A nanobody against a bacterial pre-peptidase C-terminal domain: contacts and substitutions

The target is a pre-peptidase C-terminal domain-containing protein from Cystobacterineae, a group of myxobacteria; the sequence used here may be one domain of it. Domains of this family are typically small β-sandwich folds attached to secreted bacterial enzymes.

Target sequence: MQSRMWMSAMVVLVSACGGEVTQEELELGSLKQRLELFQYNATETNTASNTNSATQPIELGVNETVMIGTCGLNGAASDPTNNNVVRLKNPAGVEVTSWGVFSSGCTSFSRVSYTAPAAGVYSIWAGCSSSQSCSGTVSVSKRKGQVTYSALNTNGALLNTYNKQYFFDGGDVIRVSTCTNSSYGASVTSGDTFLRLFKQTSTSTGYTEVALSDNAAGCGTASELTYLVPSAGYYQIRAGCAGNSSCNATFVVYKE

The binder is a nanobody, a single antibody heavy-chain variable domain of 120 residues, numbered sequentially along the chain shown.

Starting nanobody: EVQLVESGGGLVQAGGSLRLSCAASGFTISGYVATWYRQAPGKEREWVAAISILDRTFYADSVKGRFTISRDNSKNTVYLQMNSLKPEDTAVYYCNVWGASYSGRTENYWGQGTQVTVSS

Here is the predicted structure of the unmutated complex.
């Protein structure tokens, strides 16, 4: 029991040397931390396409959806002047990059969205536009759920909501969103959404609200929240609509 | 000097088994992804199996259930156990060991390959 709880994110000092991961059990924690966030400096990467690029393995499961980027994700950081570029390659070395929806203030190639058709070790490639030098922090956000719902008379998502819960560990960041612009797989087909997030208390029926979103910036009538998890447990999304209106939408849940 | 040396290839009858080894020297494999590829004459190189830095294993559909990748960090060696071999498995098998790379520094090593021939 203690060893599984101590399978903390062993910091994979996945450095240019690539190898000083401590002994076998601790490798897991170090790699896990690197898969969620890594910093890079690069020059002359030809849009993250050559050996000057920073590279990082990422493990994906069958049908696992991920957002990877230097912008618009928790912990991501863009170069203050020059354009970051992120690419993704599959286990066979074939590029599978899909530059998708961009958050406000993000440049075109700074984020990849992808759903893996097969499990394997994929490769993140990070660099800069053309001959530029740049720095950045690449963040990885993995989707835990995608749920389509309809609701009516929710009093701002206080009642008559669609409820779904997921387990998170302390230190995780939850993203819940109906916003197509910022969260891959989210959408609003009609109406004005409202999202609330609750923490399950020590009893299986008790809940405490920890976050909400009516309208998110750059998202129109869609909703988006992020929440830093202070302690492990079940977190319940309650999805509804603004006031007592009706709405139809798909919310997504990411761990960032 | 960094080296990867594959061994364990050979001729085997269909339905038989072989175990390939990929021994590393000059670096420690525990910090890297290890991958097996294969290439038959006139075909493109094909991904076969991988073991992640977290020791999770992954397989191409064509070998699932028949092949097992593993590593023994005390021997600094990666293995590919190949069971229920078919003539279609005939190829040169290559071991690739790789990790994070920065600013032109490459942590990507290949062995020379070992021939596997499966006869009918």
């Amino acid at each position: 029991m203690q060893s599984r709880m101590w399978m903390s994110a062993m910091v994979v000092l996945v450095s240019a040397c690539g190898g000083e991961v401590t002994q076998e059990e601790l490798e897991l924690g170090s790699l896990k931390q690197r898969l969620e966030l890594f910093q890079y400096n690069a020059t002359e990467t030809n849009t993250a396409s050559n050996t000057n690029s920073a590279t990082q393995p990422i493990e994906l499961g069958v049908n696992e959806t991920v957002m990877i980027g230097t912008c618009g994700l928790n912990g991501a950081a863009s170069d203050p002047t020059n354009n970051n570029v992120v690419r993704l390659k599959n286990p066979a070395g074939v590029e599978v990059t899909s530059w998708g929806v961009f958050s406000s203030g993000c440049t075109s190639f700074s984020r990849v969205s992808y759903t893996a058709p097969a499990a394997g070790v994929y490769s993140i490639w990070a660099g800069c536009s053309s001959s530029q030098s740049c720095s950045g922090t690449v963040s990885v956000s993995k989707r835990k759920g995608q749920v389509t719902y309809s609701a009516l008379n929710t009093n701002g998502a206080l009642l008559n909501t669609y409820n779904k819960q997921y387990f998170f560990d302390g230190g995780d960041v939850i993203r819940v969103s109906t916003c197509t612009n910022s969260s891959y797989g989210a959408s609003v087909t009609s109406g004005d959404t409202f999202l609330r997030l609750f923490k399950q208390t020590s009893t299986s029926t008790g809940y405490t609200e920890v976050a909400l979103s009516d309208n998110a910036a750059g998202c129109g009538t869609a909703s988006e929240l992020t929440y830093l998890v202070p302690s492990a447990g079940y977190y319940q999304i309650r999805a509804g609509c603004a006031g007592n209106s009706s709405c139809n939408a798909t919310f997504v849940v990411y761990k960032e | 000097e960094v080296q990867l040396v594959e061994s364990g290839g050979g001729l085997v009858q269909a339905g038989g088994s072989l175990r390939l080894s990929c021994a590393a020297s000059g670096f420690t494999i525990s910090g890297y992804v290890a991958t097996w590829y294969r290439q038959a004459p006139g075909k493109e190189r094909e991904w076969v199996a991988a073991i992640s830095i977290l020791d999770r294993t992954f397989y191409a559909d064509s070998v699932k259930g028949r092949f097992t990748i593993s590593r023994d960090n005390s021997k600094n060696t990666v293995y590919l156990q190949m069971n229920s071999l078919k003539p279609e498995d005939t190829a040169v098998y290559y071991c690739n060991v790789w990790g994070a790379s920065y600013s032109g520094r490459t942590e990507n090593y290949w062995g020379q390959g070992t021939q596997v021939t499966v006869s009918s």

The site on the target centers on a strand running from A54 to L60. Beside it lie the loop N50 to S53, a second strand around G120 to W125, and a short loop at P91 and A92. A helix carrying L31, K32, R34 and L35 borders the site, with F38 to N41 just beyond it. Much of this surface is nonpolar (P57, V121, L31, L35, F38), but E59 puts a negative charge in the middle, and the strand and loop offer backbone groups for hydrogen bonding.

In the starting model, binder V33 in CDR1 and W98 in CDR3 both rest against target P57 and V121. In CDR2, F58 covers E59, A119, G120 and V121, while S52 hydrogen-bonds to E59 and R56 forms a salt bridge with it. Framework residues Y37 and W47 meet P91. In CDR3, S101 and G104 pair through their backbones with target T55 and T51, and Y102 sits against A54. All structures and outcomes here are computed, not measured: each mutation is judged from a predicted complex and a score of its interface. Each round changes the current template, the best design so far.

The first round tests A100->P in CDR3. Predicted binding is much stronger, and P100 enters the template. A100 makes only slight contact with target T55, Q56 and P57, whereas P100 lies firmly against P57. The whole pose also shifts: binder L54 now reaches L35, and Y102 reaches F38 and pairs through its backbone with N41. Proline's larger nonpolar surface and restricted backbone plausibly help, though the shift means the gain cannot be assigned to the P57 contact alone.

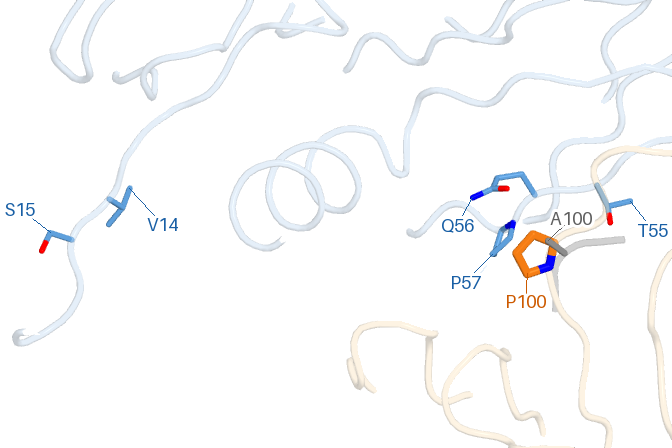
A100->P in close-up, with the old side chain gray, the new one orange and target residues V14, S15, T55, Q56 and P57 blue. These views use one predicted model apiece and draw its polar contacts as dashes; a bond that most other predictions lack is treated as absent in the text.

The next round takes the neighboring position, with G99->L. This is strongly disfavored by the calculation, and the template stays as it is. G99 has only light contact with target T55, and with leucine the model no longer gives a trustworthy placement of the nanobody, so there are no new contacts to interpret. A likely reason is that this part of CDR3 has little tolerance for a bulky side chain in place of none.

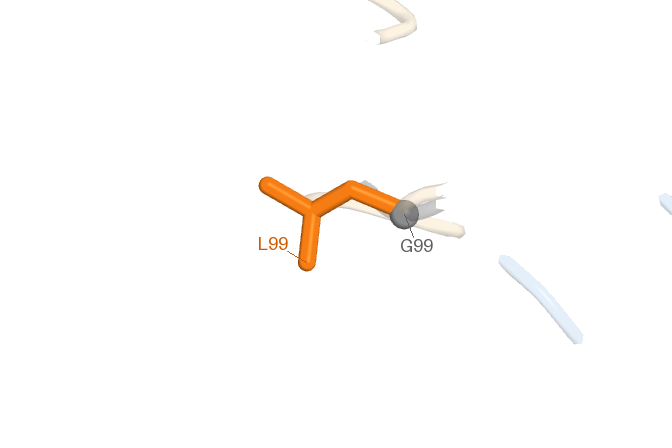
G99->L, with the variant laid onto the earlier design's pose; no target residue is close enough to be drawn.

In CDR2, R56->A removes a charged side chain. Predicted affinity decreases sharply, and R56 is kept. The arginine lies along target E59 and forms a salt bridge with it; alanine can do neither, and the predicted complex loses its reliable pose. The simplest inference is that E59 needs a positively charged partner here.

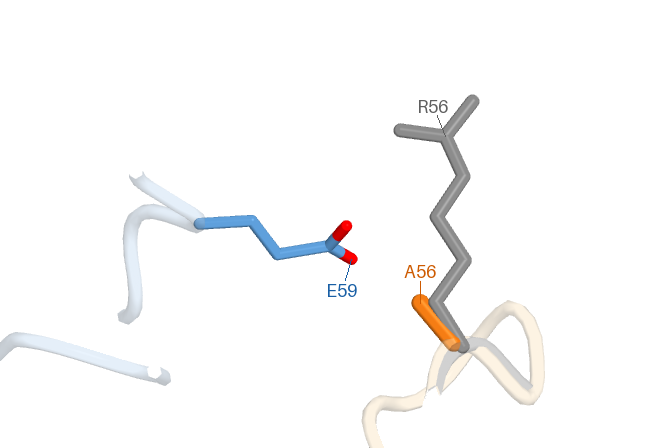
R56->A, with the variant laid onto the earlier design's pose, beside target residue E59.

F58->H keeps an aromatic ring in CDR2 but makes it smaller and more polar. Predicted binding is much weaker, so the mutation is dropped. F58 covers E59, A119, G120 and V121. H58 gains a hydrogen bond to E59 but keeps contact only with E59 and G120, losing A119 and V121. Two CDR3 hydrogen bonds also disappear, from Y102 to Q56 and between the backbones of R105 and T51. The new polar contact apparently does not repay the lost nonpolar cover.

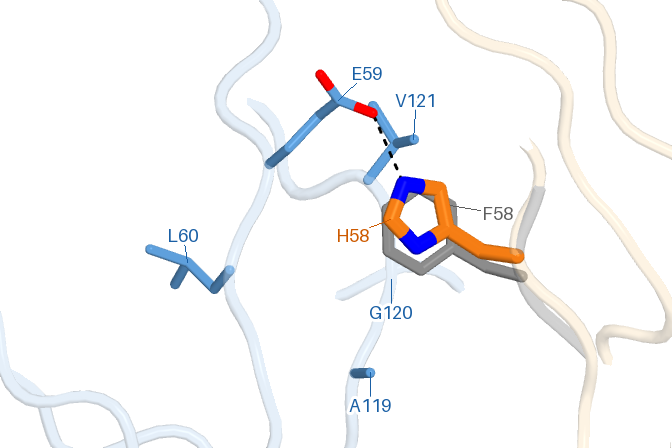
F58->H in close-up, with target residues E59, L60, A119, G120 and V121.

At the same position, F58->L swaps the ring for a branched aliphatic chain. This too is strongly disfavored, and phenylalanine remains. Leucine is nonpolar, yet the model finds no dependable pose with it. Nonpolar character alone therefore seems insufficient; the broad, flat ring probably matters as well.

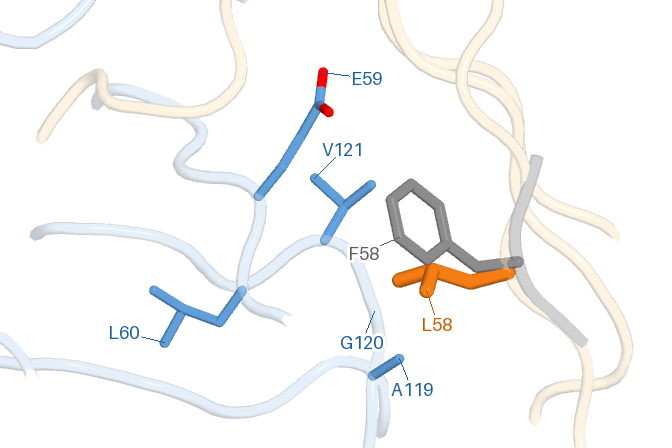
F58->L, with the variant laid onto the earlier design's pose, near target residues E59, L60, A119, G120 and V121.

Y102->E moves to the tip of CDR3. Predicted affinity decreases, and the template is unchanged. Y102 sits against target F38, hydrogen-bonds to Q56 and pairs through its backbone with N41. E102 retains only the backbone pairing, and L54 elsewhere loses its contact with L35. A charged, nonaromatic side chain is probably a poor neighbor for F38.

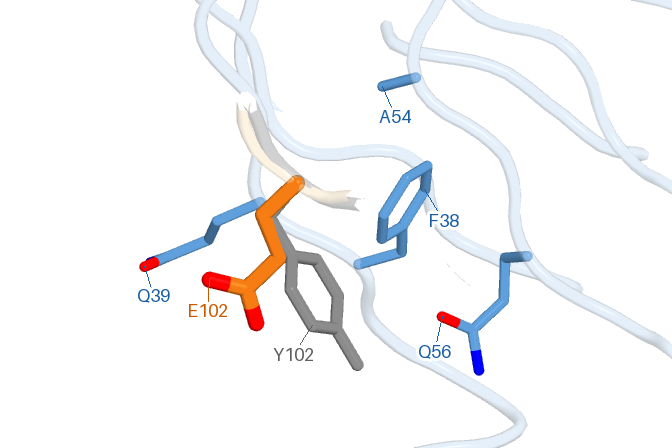
Y102->E in close-up, with target residues F38, Q39, A54 and Q56.

The same residue is tested again as Y102->W. Predicted binding is stronger, and W102 joins P100 in the template. Tryptophan keeps the backbone pairing with N41 and the hydrogen bond to Q56, while its contacts widen from F38 to include M5, R34 and Q56. Its larger aromatic surface is a reasonable explanation. Elsewhere, binder T106 gains a hydrogen bond to the backbone of S53, while R56 comes near K32, a pairing of like charges that would not be expected to help.

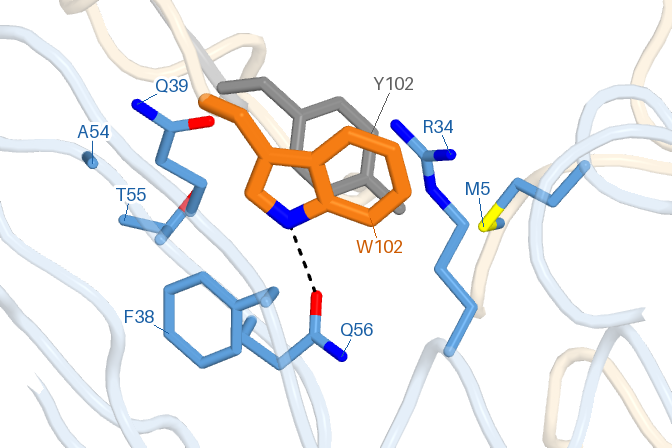
Y102->W in close-up, with target residues M5, R34, F38, Q39, A54, T55 and Q56.

S101->G strips the side chain from the residue next door. Predicted binding is much weaker, and S101 is retained. The recorded contact of S101 is a backbone pairing with target T55, which glycine could in principle also make, so the loss of a side chain contact does not explain the result. Glycine's extra flexibility may unsettle the loop, but with no reliable pose for the variant this stays a guess.

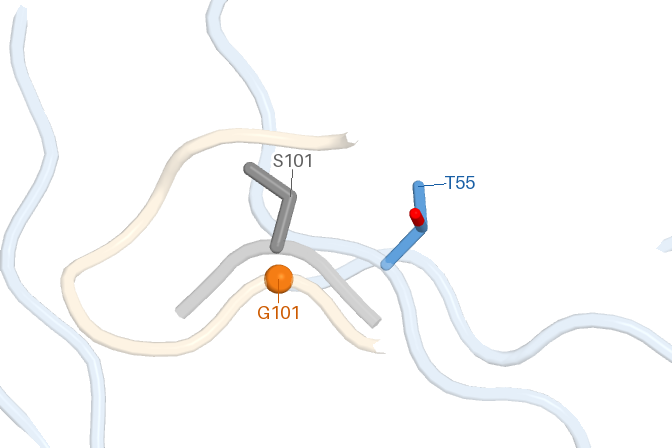
S101->G in close-up, beside target residue T55.

S52->G makes a similar cut in CDR2. Predicted affinity decreases, and serine stays. S52 hydrogen-bonds to target E59 and rests against it; G52 leaves only faint contact with E59 and V121. The R56 salt bridge with E59 disappears too, as do the closeness of R56 to K32 and the contact of W47 with A92. Losing the serine hydroxyl, a polar partner for E59, is the likely starting point.

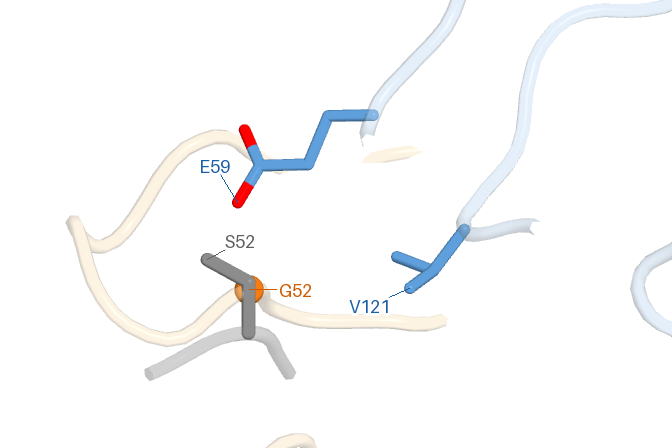
S52->G in close-up, with target residues E59 and V121.

F58->V returns to the center of CDR2 with a still smaller nonpolar side chain. It is strongly disfavored by the calculation, and F58 remains. As with leucine, no dependable pose emerges. Valine is probably too small to replace the ring's cover over E59, A119, G120 and V121.

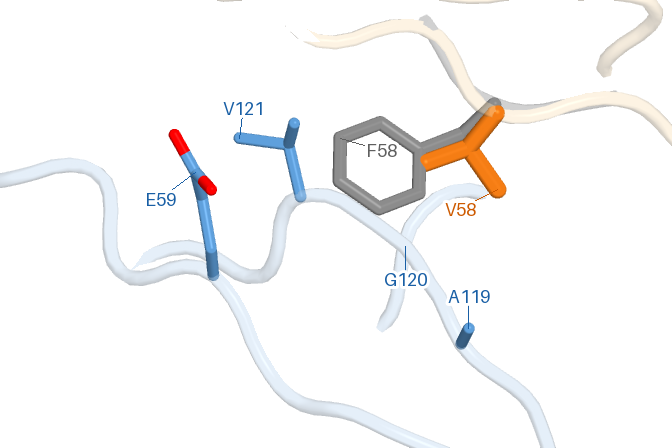
F58->V, with the variant laid onto the earlier design's pose, near target residues E59, A119, G120 and V121.

I53->L exchanges one aliphatic side chain for another of the same size. Predicted affinity is essentially unchanged, and the template keeps isoleucine. I53 touches target L31 and P57; L53 keeps P57 but gives up L31. The retained nonpolar contact with P57 may be enough to hold the score level.

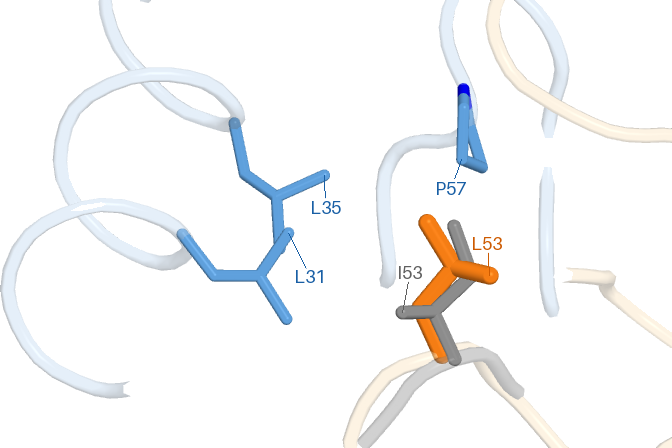
I53->L in close-up, with target residues L31, L35 and P57.

F58->Y adds a hydroxyl to the full-sized ring. The calculation barely distinguishes the two, and phenylalanine is kept. Y58 preserves contact with E59, A119, G120 and V121 and adds a hydrogen bond to E59, while L54 loses its contacts with L31 and L35. The gain and the losses may roughly cancel.

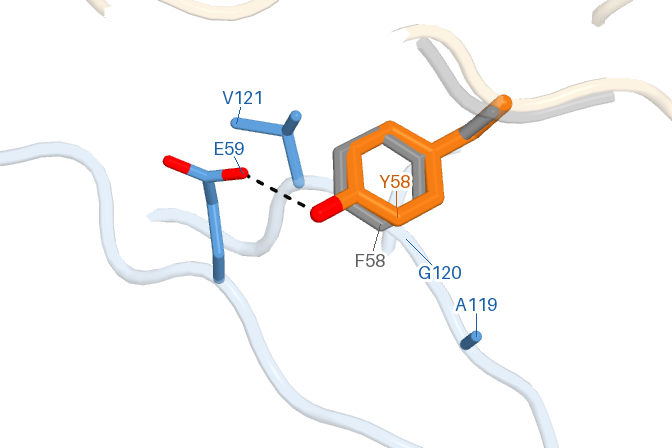
F58->Y in close-up, with target residues E59, A119, G120 and V121.

T106->Q lengthens a polar side chain late in CDR3. Predicted binding is stronger, and Q106 enters the template. T106 pairs through its backbone with target T51 and S53, its side chain hydrogen-bonds to the backbone of both, and it touches T51 and T55. Q106 keeps the backbone pairing with T51, the side chain bond to the backbone of S53, and both contacts, and it adds W125. It has fewer hydrogen bonds overall, so the improvement more likely reflects the longer side chain's reach to W125.

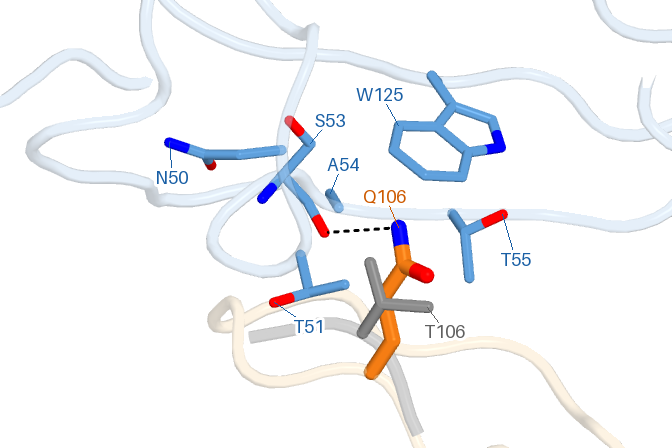
T106->Q in close-up, with target residues N50, T51, S53, A54, T55 and W125.

W102->S shrinks the tryptophan at the tip of CDR3. Predicted affinity decreases, and W102 stays. Its contacts with target R34 and F38 and its hydrogen bond to Q56 vanish, leaving the backbone pairing with N41. P100 picks up contact with Q56, but I53 loses L31. The small polar side chain presumably cannot replace the aromatic surface.

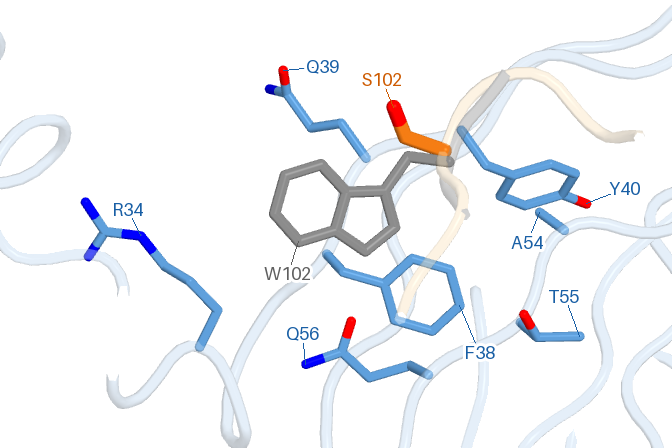
W102->S in close-up, with target residues R34, F38, Q39, Y40, A54, T55 and Q56.

A50->G removes a single methyl group in CDR2. Predicted binding is weaker, and the template keeps alanine. A50 only grazes target V121, and G50 has no lasting contact. So small a loss hardly accounts for the result; added backbone flexibility is possible, but the contacts do not show it.

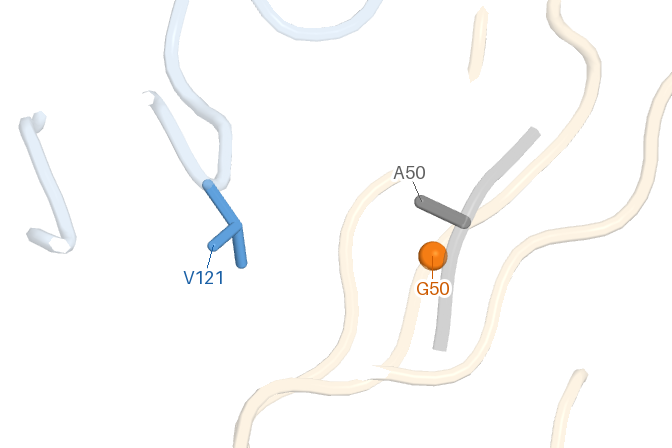
A50->G in close-up, beside target residue V121.

The best design therefore carries A100->P, Y102->W and T106->Q, and its predicted binding is much stronger than that of the starting nanobody.

Final nanobody: EVQLVESGGGLVQAGGSLRLSCAASGFTISGYVATWYRQAPGKEREWVAAISILDRTFYADSVKGRFTISRDNSKNTVYLQMNSLKPEDTAVYYCNVWGPSWSGRQENYWGQGTQVTVSS

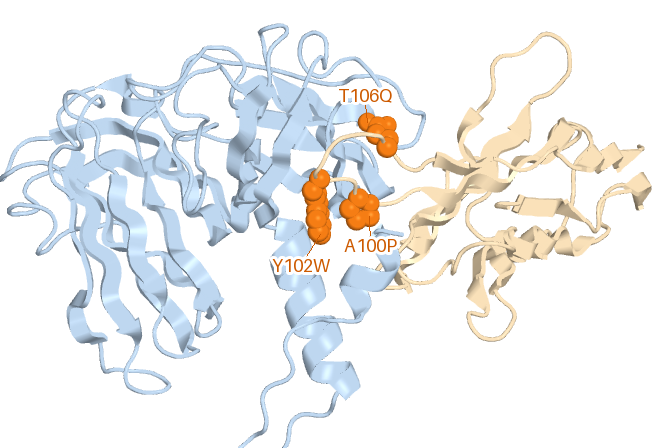
The whole final complex, with the target pale blue, the nanobody pale orange and the side chains that differ from the start shown as orange spheres.

Taken together, the predictions favor a binder that meets both the nonpolar surface and the charge at E59. Position 58 needs a full-sized aromatic ring: phenylalanine and tyrosine score alike, while histidine, leucine and valine all fall far behind. Around E59, the predictions favor a positive charge at 56 and the small hydroxyl side chain of serine at 52. Position 53 accepts either isoleucine or leucine against P57. Near F38 and R34, position 102 does best with a broad aromatic side chain; tryptophan scores above tyrosine, and glutamate and serine lower the prediction. Proline at 100 suits P57, although its benefit arrives with a shift in pose, and glutamine at 106 combines hydrogen bonding to the T51 to S53 loop with reach toward W125. The changes to avoid are leucine at 99 and glycine at 50 or 101, even though the contacts explain these three poorly. The broader lesson is to match E59 with charge and polarity, cover the nonpolar patches with large rings, and not trade that cover for a single new hydrogen bond.